The target was translation initiation factor IF-1, from metagenomes, possibly a single domain of it.

Target sequence: MSKIEYEMKPVEDKRVKTSRSIFDPLIDDFIRSGAELVEIVVEGRTTGYMVAQLRKRLEKRELDVEVSPGYDVLYLEKKKQTL

Starting antibody Fv, with heavy chain (HC) and light chain (LC) each numbered sequentially: VH: EVQLVQSGAEVKKPGSSVKVSCKASGGNFKDYTYSWVRQAPGQGLEWMGGISPILDTVNYAQKFQGRVTITADESTSTAYMELSSLRSEDTAVYYCARGKILRNYFISWGQGTLVTVSS VL: NFMLTQPHSVSESPGKTVTISCTRSSGSTEPLNIYWYQQRPGSAPTTVIYYDNELFSGVPDRFSGSIDSSSNSASLTISGLKTEDEADYYCQSYDSSLKSAVFGGGTKLTVL

The two are predicted to dock like this:
């Protein structure tokens, strides 16, 4: 079991998320690619964060794209219409 | 609350042009497709063309190629259709219709714009 | 390069079931996906079914659709017919080679 280590410090305000600068362009690139499914190589510890950020944006933009995690990767896939 | 609000009715002479606007609200403008569909009195729906702002693509039905121009202005969330060399046969209600970028159907429609072409 | 053919009109009594057909012309090898729209007199169209049997938000469950790829056709079925269902109904498909939407000619539903 890995041990989680952290530090706490008081702040007056939240930092601006830099994730906004990369996640919308990544989604746009997927849409423009025309692909049904892409694999994006990521670092293991960042995969969960990236999936969460992508899901939030896809939901807000109402895009029919699924995000799923893998081993050191994530996937973007067009949502299938079910029977 | 997705809404498409079109410009008002127009009366035109043969040979002139008309430009109809479609202002979209709700959602991110560039993430949708915007199509123009017309309906002559007592007739069916006829697709004229459509634009995808995010893909930067526009497609026209062959019947209208050369006479129709479809554009979009992301800064105002407005799509436009301009039809030139108007004839009496172009008298119709012109609808804008919005679809999701990854789907081939329309999710919402504007109220329609009556264009009357008479001499 | 295909056409969608619908009957010009259908009629049925309140409470009964009506079926509106939509047939794609021969020569297309694309998967058949059909979408349905309702247009009441003087109004803009509204989406009823956005493929096969998936209903658009707010559409009563007495509306249903089916696709029969072997006969190159689709059907819109309205059970428990109500007078408010009196409208024009359009099927629509997409031609990926032309990147174009294709509409059927429309069917006038009369509820007597």
């Amino acid at each position: 079991m890995s041990k989680i280590e952290y530090e706490m410090k008081p702040v007056e305000d939240k930092r601006v998320k830099t994730s906004r600068s990369i996640f919308d362009p990544l989604i746009d690139d997927f849409i423009r690619s025309g692909a049904e499914l892409v694999e994006i190589v990521v670092e293991g510890r960042t995969t969960g964060y990236m999936v969460a950020q992508l899901r939030k944006r896809l939901e807000k933009r109402e895009l029919d794209v699924e995000v799923s995690p893998g081993y050191d990767v994530l996937y973007l896939e067009k949502k299938k219409q079910t029977l | 609350e997705v809404q498409l609000v079109q410009s008002g009715a127009e009366v035109k002479k043969p040979g002139s042009s008309v430009k109809v606007s479609c202002k979209a609200s709700g959602g991110n403008f560039k993430d949708y497709t915007y199509s123009w569909v017309r309906q002559a009195p007592g007739q069916g729906l006829e697709w004229m063309g459509g634009i995808s702002p995010i893909l930067d693509t526009v497609n026209y039905a062959q019947k209208f190629q050369g006479r129709v121009t479809i554009t979009a202005d992301e800064s105002t969330s407005t799509a436009y259709m301009e039809l030139s060399s108007l004839r009496s046969e172009d008298t119709a209600v012109y609808y804008c219709a919005r679809g999701k970028i990854l789907r081939n159907y329309f999710i919402s429609w504007g109220q329609g714009t009556l264009v009357t072409v008479s001499s | 390069n295909f056409m969608l053919t619908q009957p010009h009109s259908v009629s049925e009594s309140p409470g009964k079931t009506v079926t509106i057909s939509c047939t794609r012309s021969s020569g297309s090898t694309e998967p058949l996906n059909i979408y349905w729209y309702q247009q009441r007199p003087g109004s803009a169209p509204t989406t009823v079914i956005y493929y096969d049997n998936e209903l658009f938000s707010g559409v009563p469950d007495r509306f249903s659709g089916s696709i029969d790829s072997s006969s190159n056709s689709a059907s819109l079925t309205i059970s428990g017919l109500k007078t408010e269902d009196e409208a024009d109904y359009y099927c629509q498909s997409y031609d990926s080679s032309l990147k174009s939407a294709v509409f059927g000619g429309g069917t006038k539903l009369t509820v007597l």

All structures and binding effects described here were predicted by computation, and none was measured in an experiment.

In round 1, HC Lys30Trp + HC Asp31Tyr + LC Tyr51Ser ranked lower than the starting design. Originally, HC Lys30 formed a salt bridge with target Asp28, HC Asp31 formed another with target Arg61, and LC Tyr51 rested against target Gln81. The variant could not be placed reliably on the target. Losing both charge pairs was a plausible cause, although the edits were not tested separately.

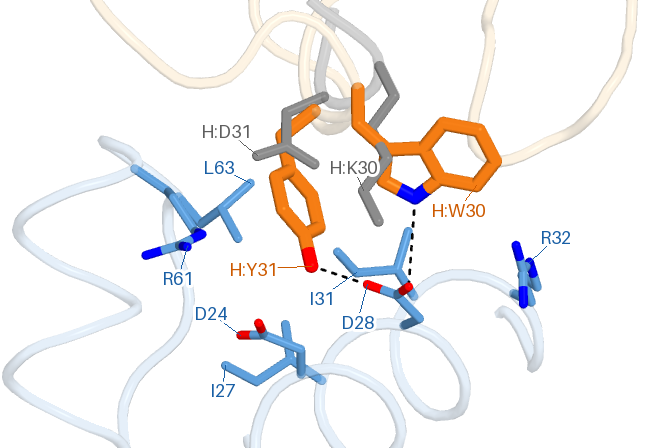
HC Asp31Tyr and HC Lys30Trp near target Asp28 and Arg61, with old side chains gray, new ones orange and target residues blue. These views use one predicted model apiece and draw its polar contacts as dashes; the text follows the consensus of the predictions, so the two can differ.

Round 2 tried HC Asp31Thr + HC Leu55Ile + LC Glu54Asp, and predicted affinity was lower than for the start. HC Leu55 had lain against target Ile31 and Arg32, while LC Glu54 had no stable partner. The new contacts were uncertain, but neutral threonine could not have kept the salt bridge to target Arg61.

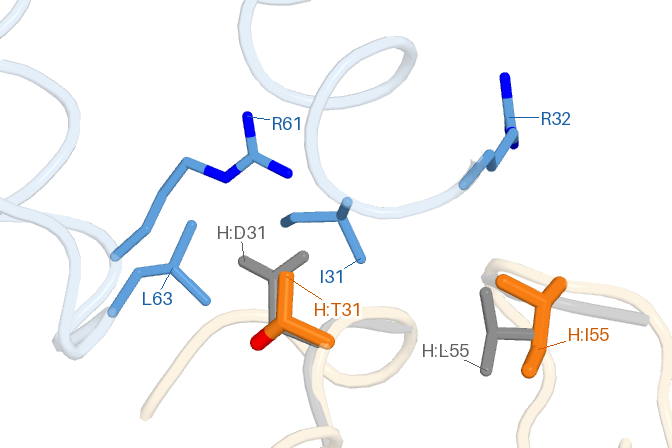
HC Leu55Ile and HC Asp31Thr, overlaid on the earlier pose, with target Ile31, Arg32, Arg61 and Leu63.

HC Ile101Phe + LC Tyr51Gln + LC Glu54Ser, in round 3, scored below the start. HC Ile101 had only grazed target Ile31 and Leu63. No dependable binding geometry emerged, so a poor fit of phenylalanine and the loss of the LC tyrosine ring beside target Gln81 both remained possible explanations.

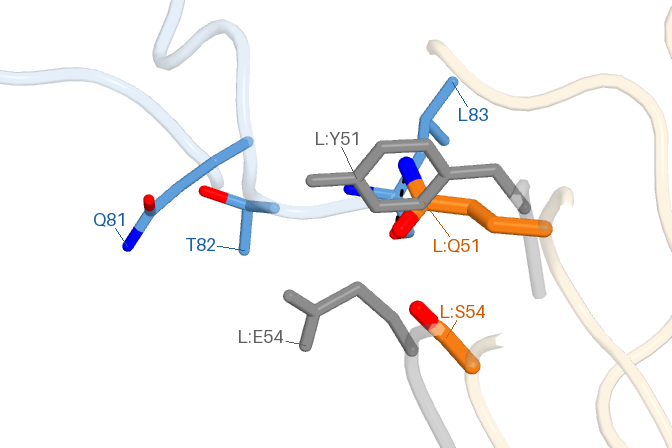
LC Tyr51Gln and LC Glu54Ser beside target Gln81, Thr82 and Leu83.

Round 4 tested LC Glu54Arg alone, which ranked about level with the start and was not kept. Arginine gave this CDR-L2 position a hydrogen bond to target Thr82. Such bonds often add little, because both partners must give up bonds to water.

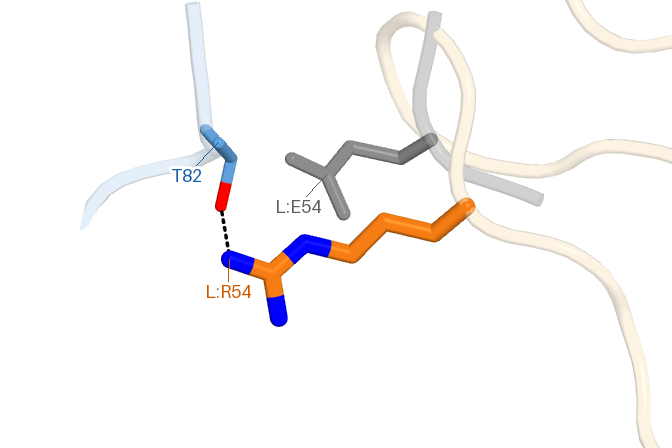
LC Glu54Arg next to target Thr82.

In round 5, HC Ile101Phe + HC Tyr105Phe + LC Tyr51Ile was computed to be unfavorable, leaving the start as the running best. HC Tyr105 had made no consistent contact, and the variant's placement was unresolved. As in round 3, enlarging HC 101 coincided with removing the LC ring at target Gln81, so the two could not be told apart.

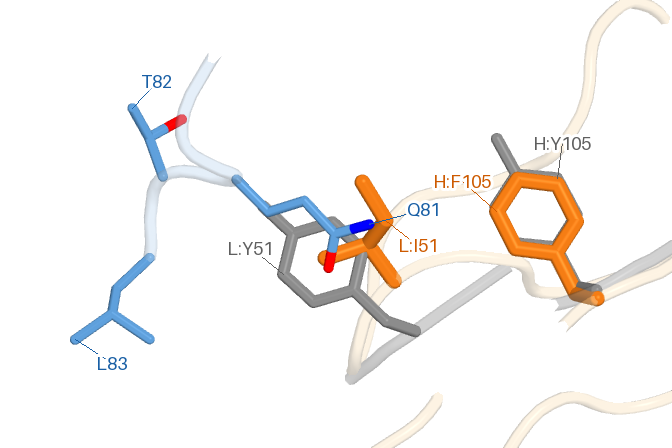
LC Tyr51Ile and HC Tyr105Phe, superimposed on the earlier pose, with target Gln81, Thr82 and Leu83.

Round 6 made the single edit HC Ile54Leu, which was predicted to boost binding and gave a new running best. Both versions of this CDR-H2 residue sat against target Asp28 and Ile31 and made a backbone hydrogen bond to target Arg32. Moving the side-chain branch outward may have eased the fit. HC Lys30 also no longer lay near the like charge of target Arg61, which may have helped.

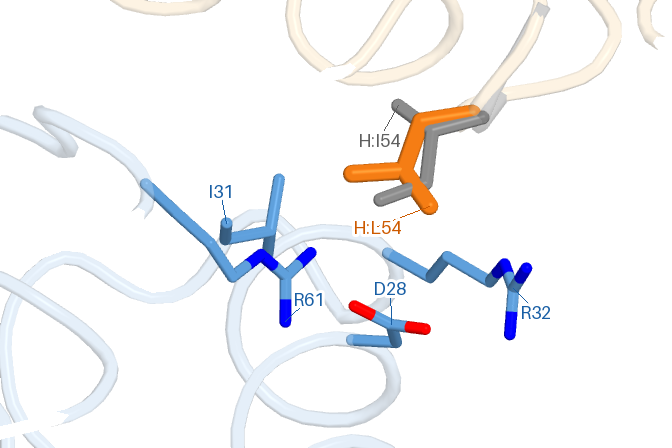
HC Ile54Leu among target Asp28, Ile31, Arg32 and Arg61.

HC Asn28Gln + HC Ile101Val + LC Glu54Arg scored above the running best in round 7, and all three edits were carried forward. In CDR-H1, the longer glutamine settled against target Arg61, which asparagine had only brushed. HC Val101 touched the target lightly, and LC Arg54 had no regular partner.

Nearby, HC Lys100 traded its salt bridge with target Asp64 for a hydrogen bond to the backbone of target Arg61 and contact with target Glu62. HC Tyr32 lost a hydrogen bond to that glutamate, HC Arg103 left target Gln81, and HC Lys30 again approached target Arg61. The glutamine's reach was a reasonable explanation for the gain, but no edit could be credited individually.

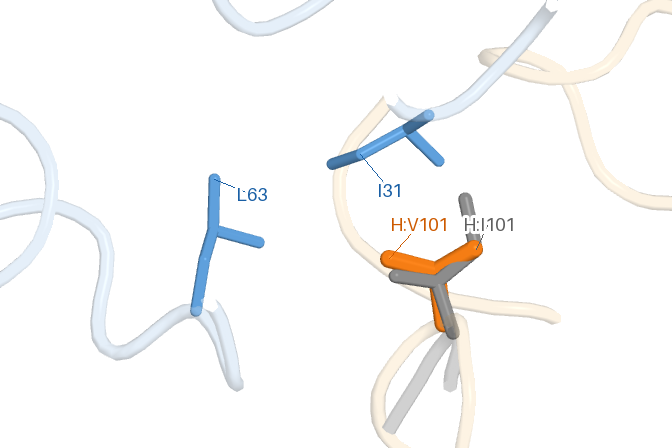
HC Ile101Val beside target Ile31 and Leu63.

Round 8, HC Pro53Thr, left predicted affinity essentially unchanged and was not retained. Neither residue engaged the target steadily from this CDR-H2 position.

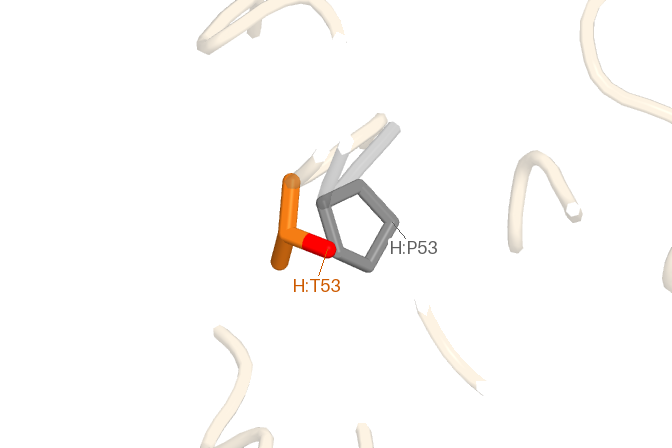
HC Pro53Thr, with no target residue near enough to draw.

In round 9, HC Asp31Tyr + HC Leu54Tyr + HC Leu55Met ranked far lower than the running best. The antibody shifted, and new contacts appeared, including a hydrogen bond from HC Tyr54 to target Asp28 and packing of HC Met55 against target Arg32. However, both CDR-H1 salt bridges disappeared, along with the contact between HC 31 and target Leu63. The added contacts apparently could not make up for those losses.

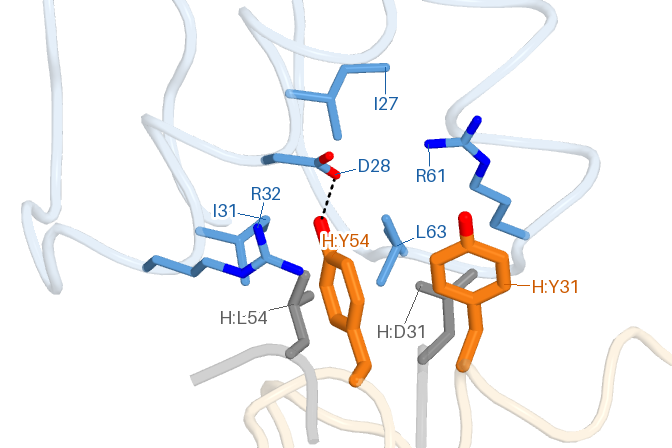
HC Leu54Tyr and HC Asp31Tyr with target Asp28, Ile31, Arg32, Arg61 and Leu63.

Round 10 combined HC Gln28Trp + HC Leu54Glu + LC Arg54Met and was predicted to diminish binding sharply. No trustworthy complex was obtained. Judging from the earlier contacts, glutamate would have put a negative charge beside acidic target Asp28 and nonpolar target Ile31, while tryptophan might have crowded target Arg61.

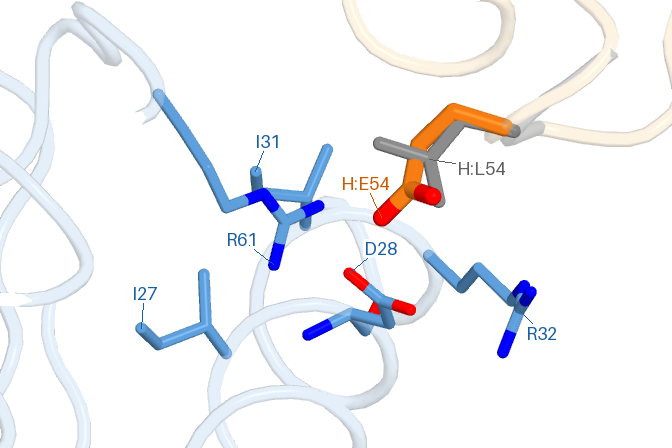
HC Leu54Glu, overlaid on the earlier pose, near target Asp28, Ile31 and Arg32.

With HC Leu102Phe in round 11, predicted affinity was lower. This CDR-H3 leucine had leaned on target Lys78. Phenylalanine kept that contact and also reached target Ile31, but neighboring HC Arg103 lost its packing against target Asp64. The larger ring may have disturbed how the loop was seated.

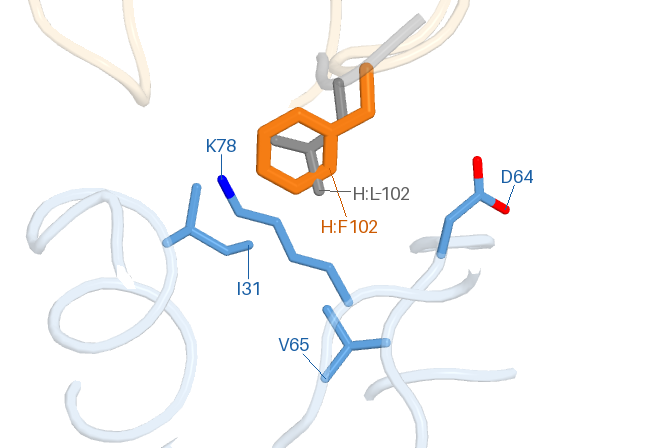
HC Leu102Phe among target Ile31, Asp64, Val65 and Lys78.

Round 12 introduced HC Gln28Asp, which scored below the running best. The shorter aspartate gave up the packing against target Arg61 and merely skimmed target Thr18. Although an acid might seem a natural partner for arginine, no salt bridge formed, suggesting that reach mattered more than charge here.

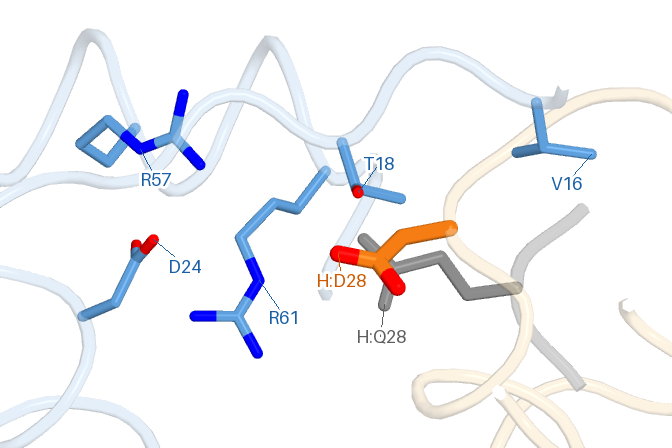
HC Gln28Asp with target Thr18, Asp24, Arg57 and Arg61.

HC Leu102Arg, in round 13, was computed to be unfavorable. Arginine left target Lys78 to hydrogen-bond with the backbone of target Ile31 and Arg32, and the antibody moved. HC Lys100 regained target Asp64 but lost its contacts with target Arg61 and Glu62, while HC Arg103 came near the positive charge of target Lys78. Together with round 11, this suggested that larger residues at HC 102 gained contacts at their neighbors' expense.

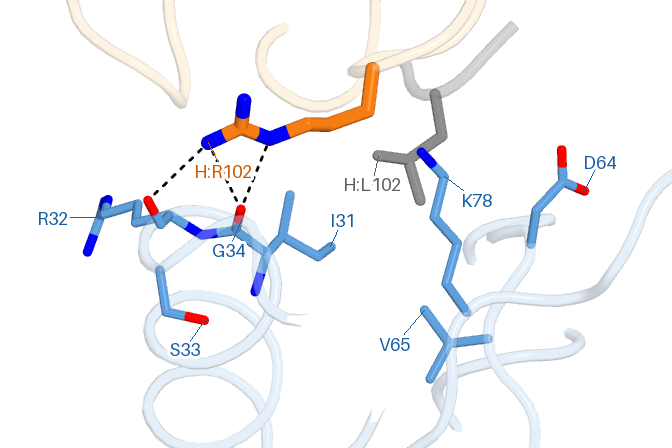
HC Leu102Arg near target Ile31, Arg32, Asp64 and Lys78.

In round 14, HC Lys100Arg + LC Asn33Ile + LC Tyr51Arg scored about the same as the running best and was set aside. HC Arg100 exchanged the hydrogen bond to the backbone of target Arg61 for a salt bridge with target Asp64. LC Arg51 stayed against target Thr82 but released target Gln81, which HC Arg103 picked up, and LC 33 remained marginal. These exchanges may have roughly canceled.

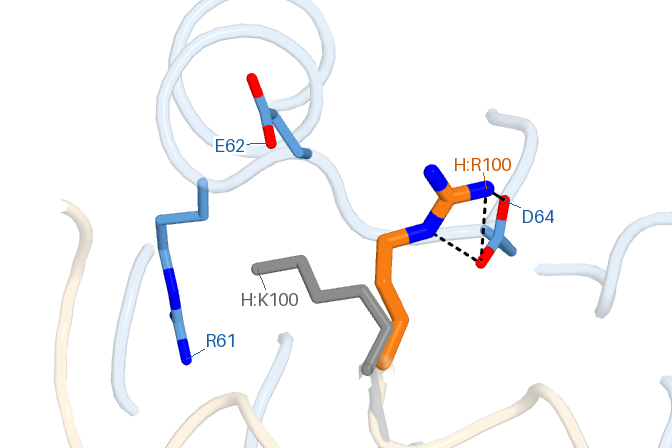
HC Lys100Arg beside target Arg61, Glu62 and Asp64.

Round 15 tried HC Ile107Asp, which ranked higher and became part of the running best. Neither side chain at this CDR-H3 position made lasting contact with the target, so the contacts did not explain the gain. An indirect effect on loop shape or charge balance was possible.

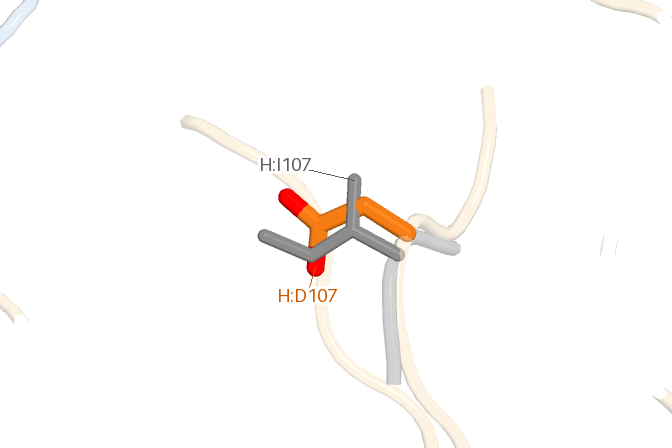
HC Ile107Asp, with no target residue within drawing range.

HC Asn104Asp made little difference to predicted affinity in round 16 and was not adopted. The amide and the similarly sized acid each made only glancing contact with target Gln81.

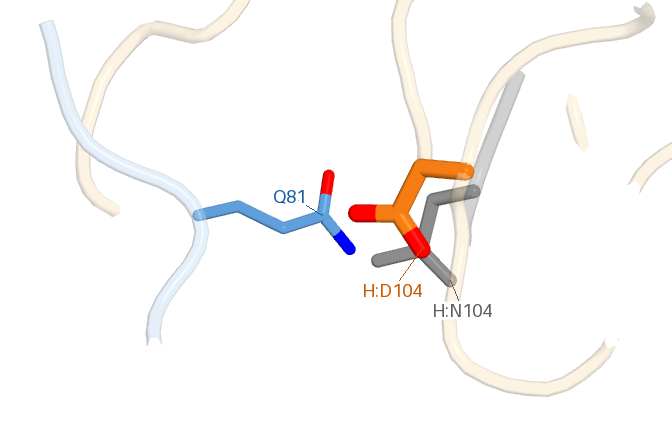
HC Asn104Asp next to target Gln81.

In round 17, HC Asp31Thr + HC Arg103Glu + LC Tyr51Phe scored far below the running best. The variant had no reliable bound arrangement. The edits removed the acid paired with target Arg61, reversed the charge paired with target Asp64, and took the hydroxyl off the ring at target Gln81. The charge changes were the likelier cause, though neither was isolated.

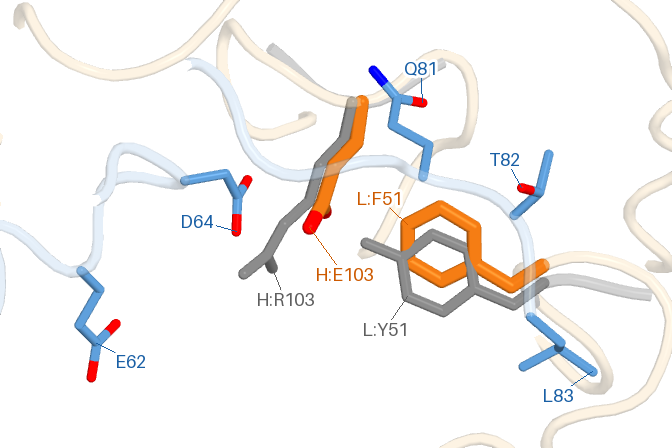
HC Arg103Glu and LC Tyr51Phe, superimposed on the earlier pose, with target Glu62, Asp64, Gln81 and Thr82.

The overall best was the round 15 design, carrying HC Asn28Gln + HC Ile54Leu + HC Ile101Val + HC Ile107Asp + LC Glu54Arg. It ranked far higher than the start, and its interface was predicted with moderate confidence.

Its sequence: VH: EVQLVQSGAEVKKPGSSVKVSCKASGGQFKDYTYSWVRQAPGQGLEWMGGISPLLDTVNYAQKFQGRVTITADESTSTAYMELSSLRSEDTAVYYCARGKVLRNYFDSWGQGTLVTVSS VL: NFMLTQPHSVSESPGKTVTISCTRSSGSTEPLNIYWYQQRPGSAPTTVIYYDNRLFSGVPDRFSGSIDSSSNSASLTISGLKTEDEADYYCQSYDSSLKSAVFGGGTKLTVL

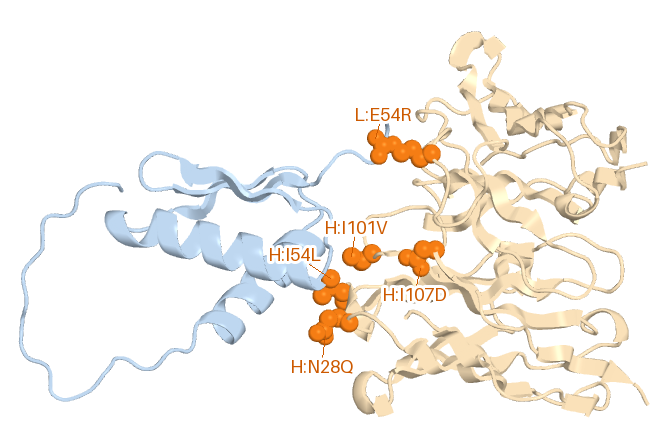
The whole final complex, with the target pale blue, the binder pale orange and side chains that differ from the start as orange spheres.

Overall, the predictions favored complementary charges: HC Lys30 for target Asp28, HC Asp31 for target Arg61, and HC Arg103 for target Asp64. Every variant replacing one of these ranked lower, though always with other edits present. Medium-sized aliphatic residues suited the surface around target Ile31, with leucines at HC 54, 55 and 102, the last also meeting target Lys78. Glutamine at HC 28 had the length to reach target Arg61, HC Lys100 engaged target Arg61 and Glu62, and aspartate was preferred to isoleucine at HC 107 for no visible reason.

On the light chain, LC Tyr51 lay against target Gln81 and LC Arg54 against target Leu83, although the tyrosine was replaceable in one combination and the arginine was neutral alone. The predictions argued against larger residues at HC 102 and a short acid at HC 28. From combined edits only, they also disfavored tyrosine or glutamate at HC 54, phenylalanine at HC 101, and giving up the CDR-H1 salt bridges for extra contacts elsewhere.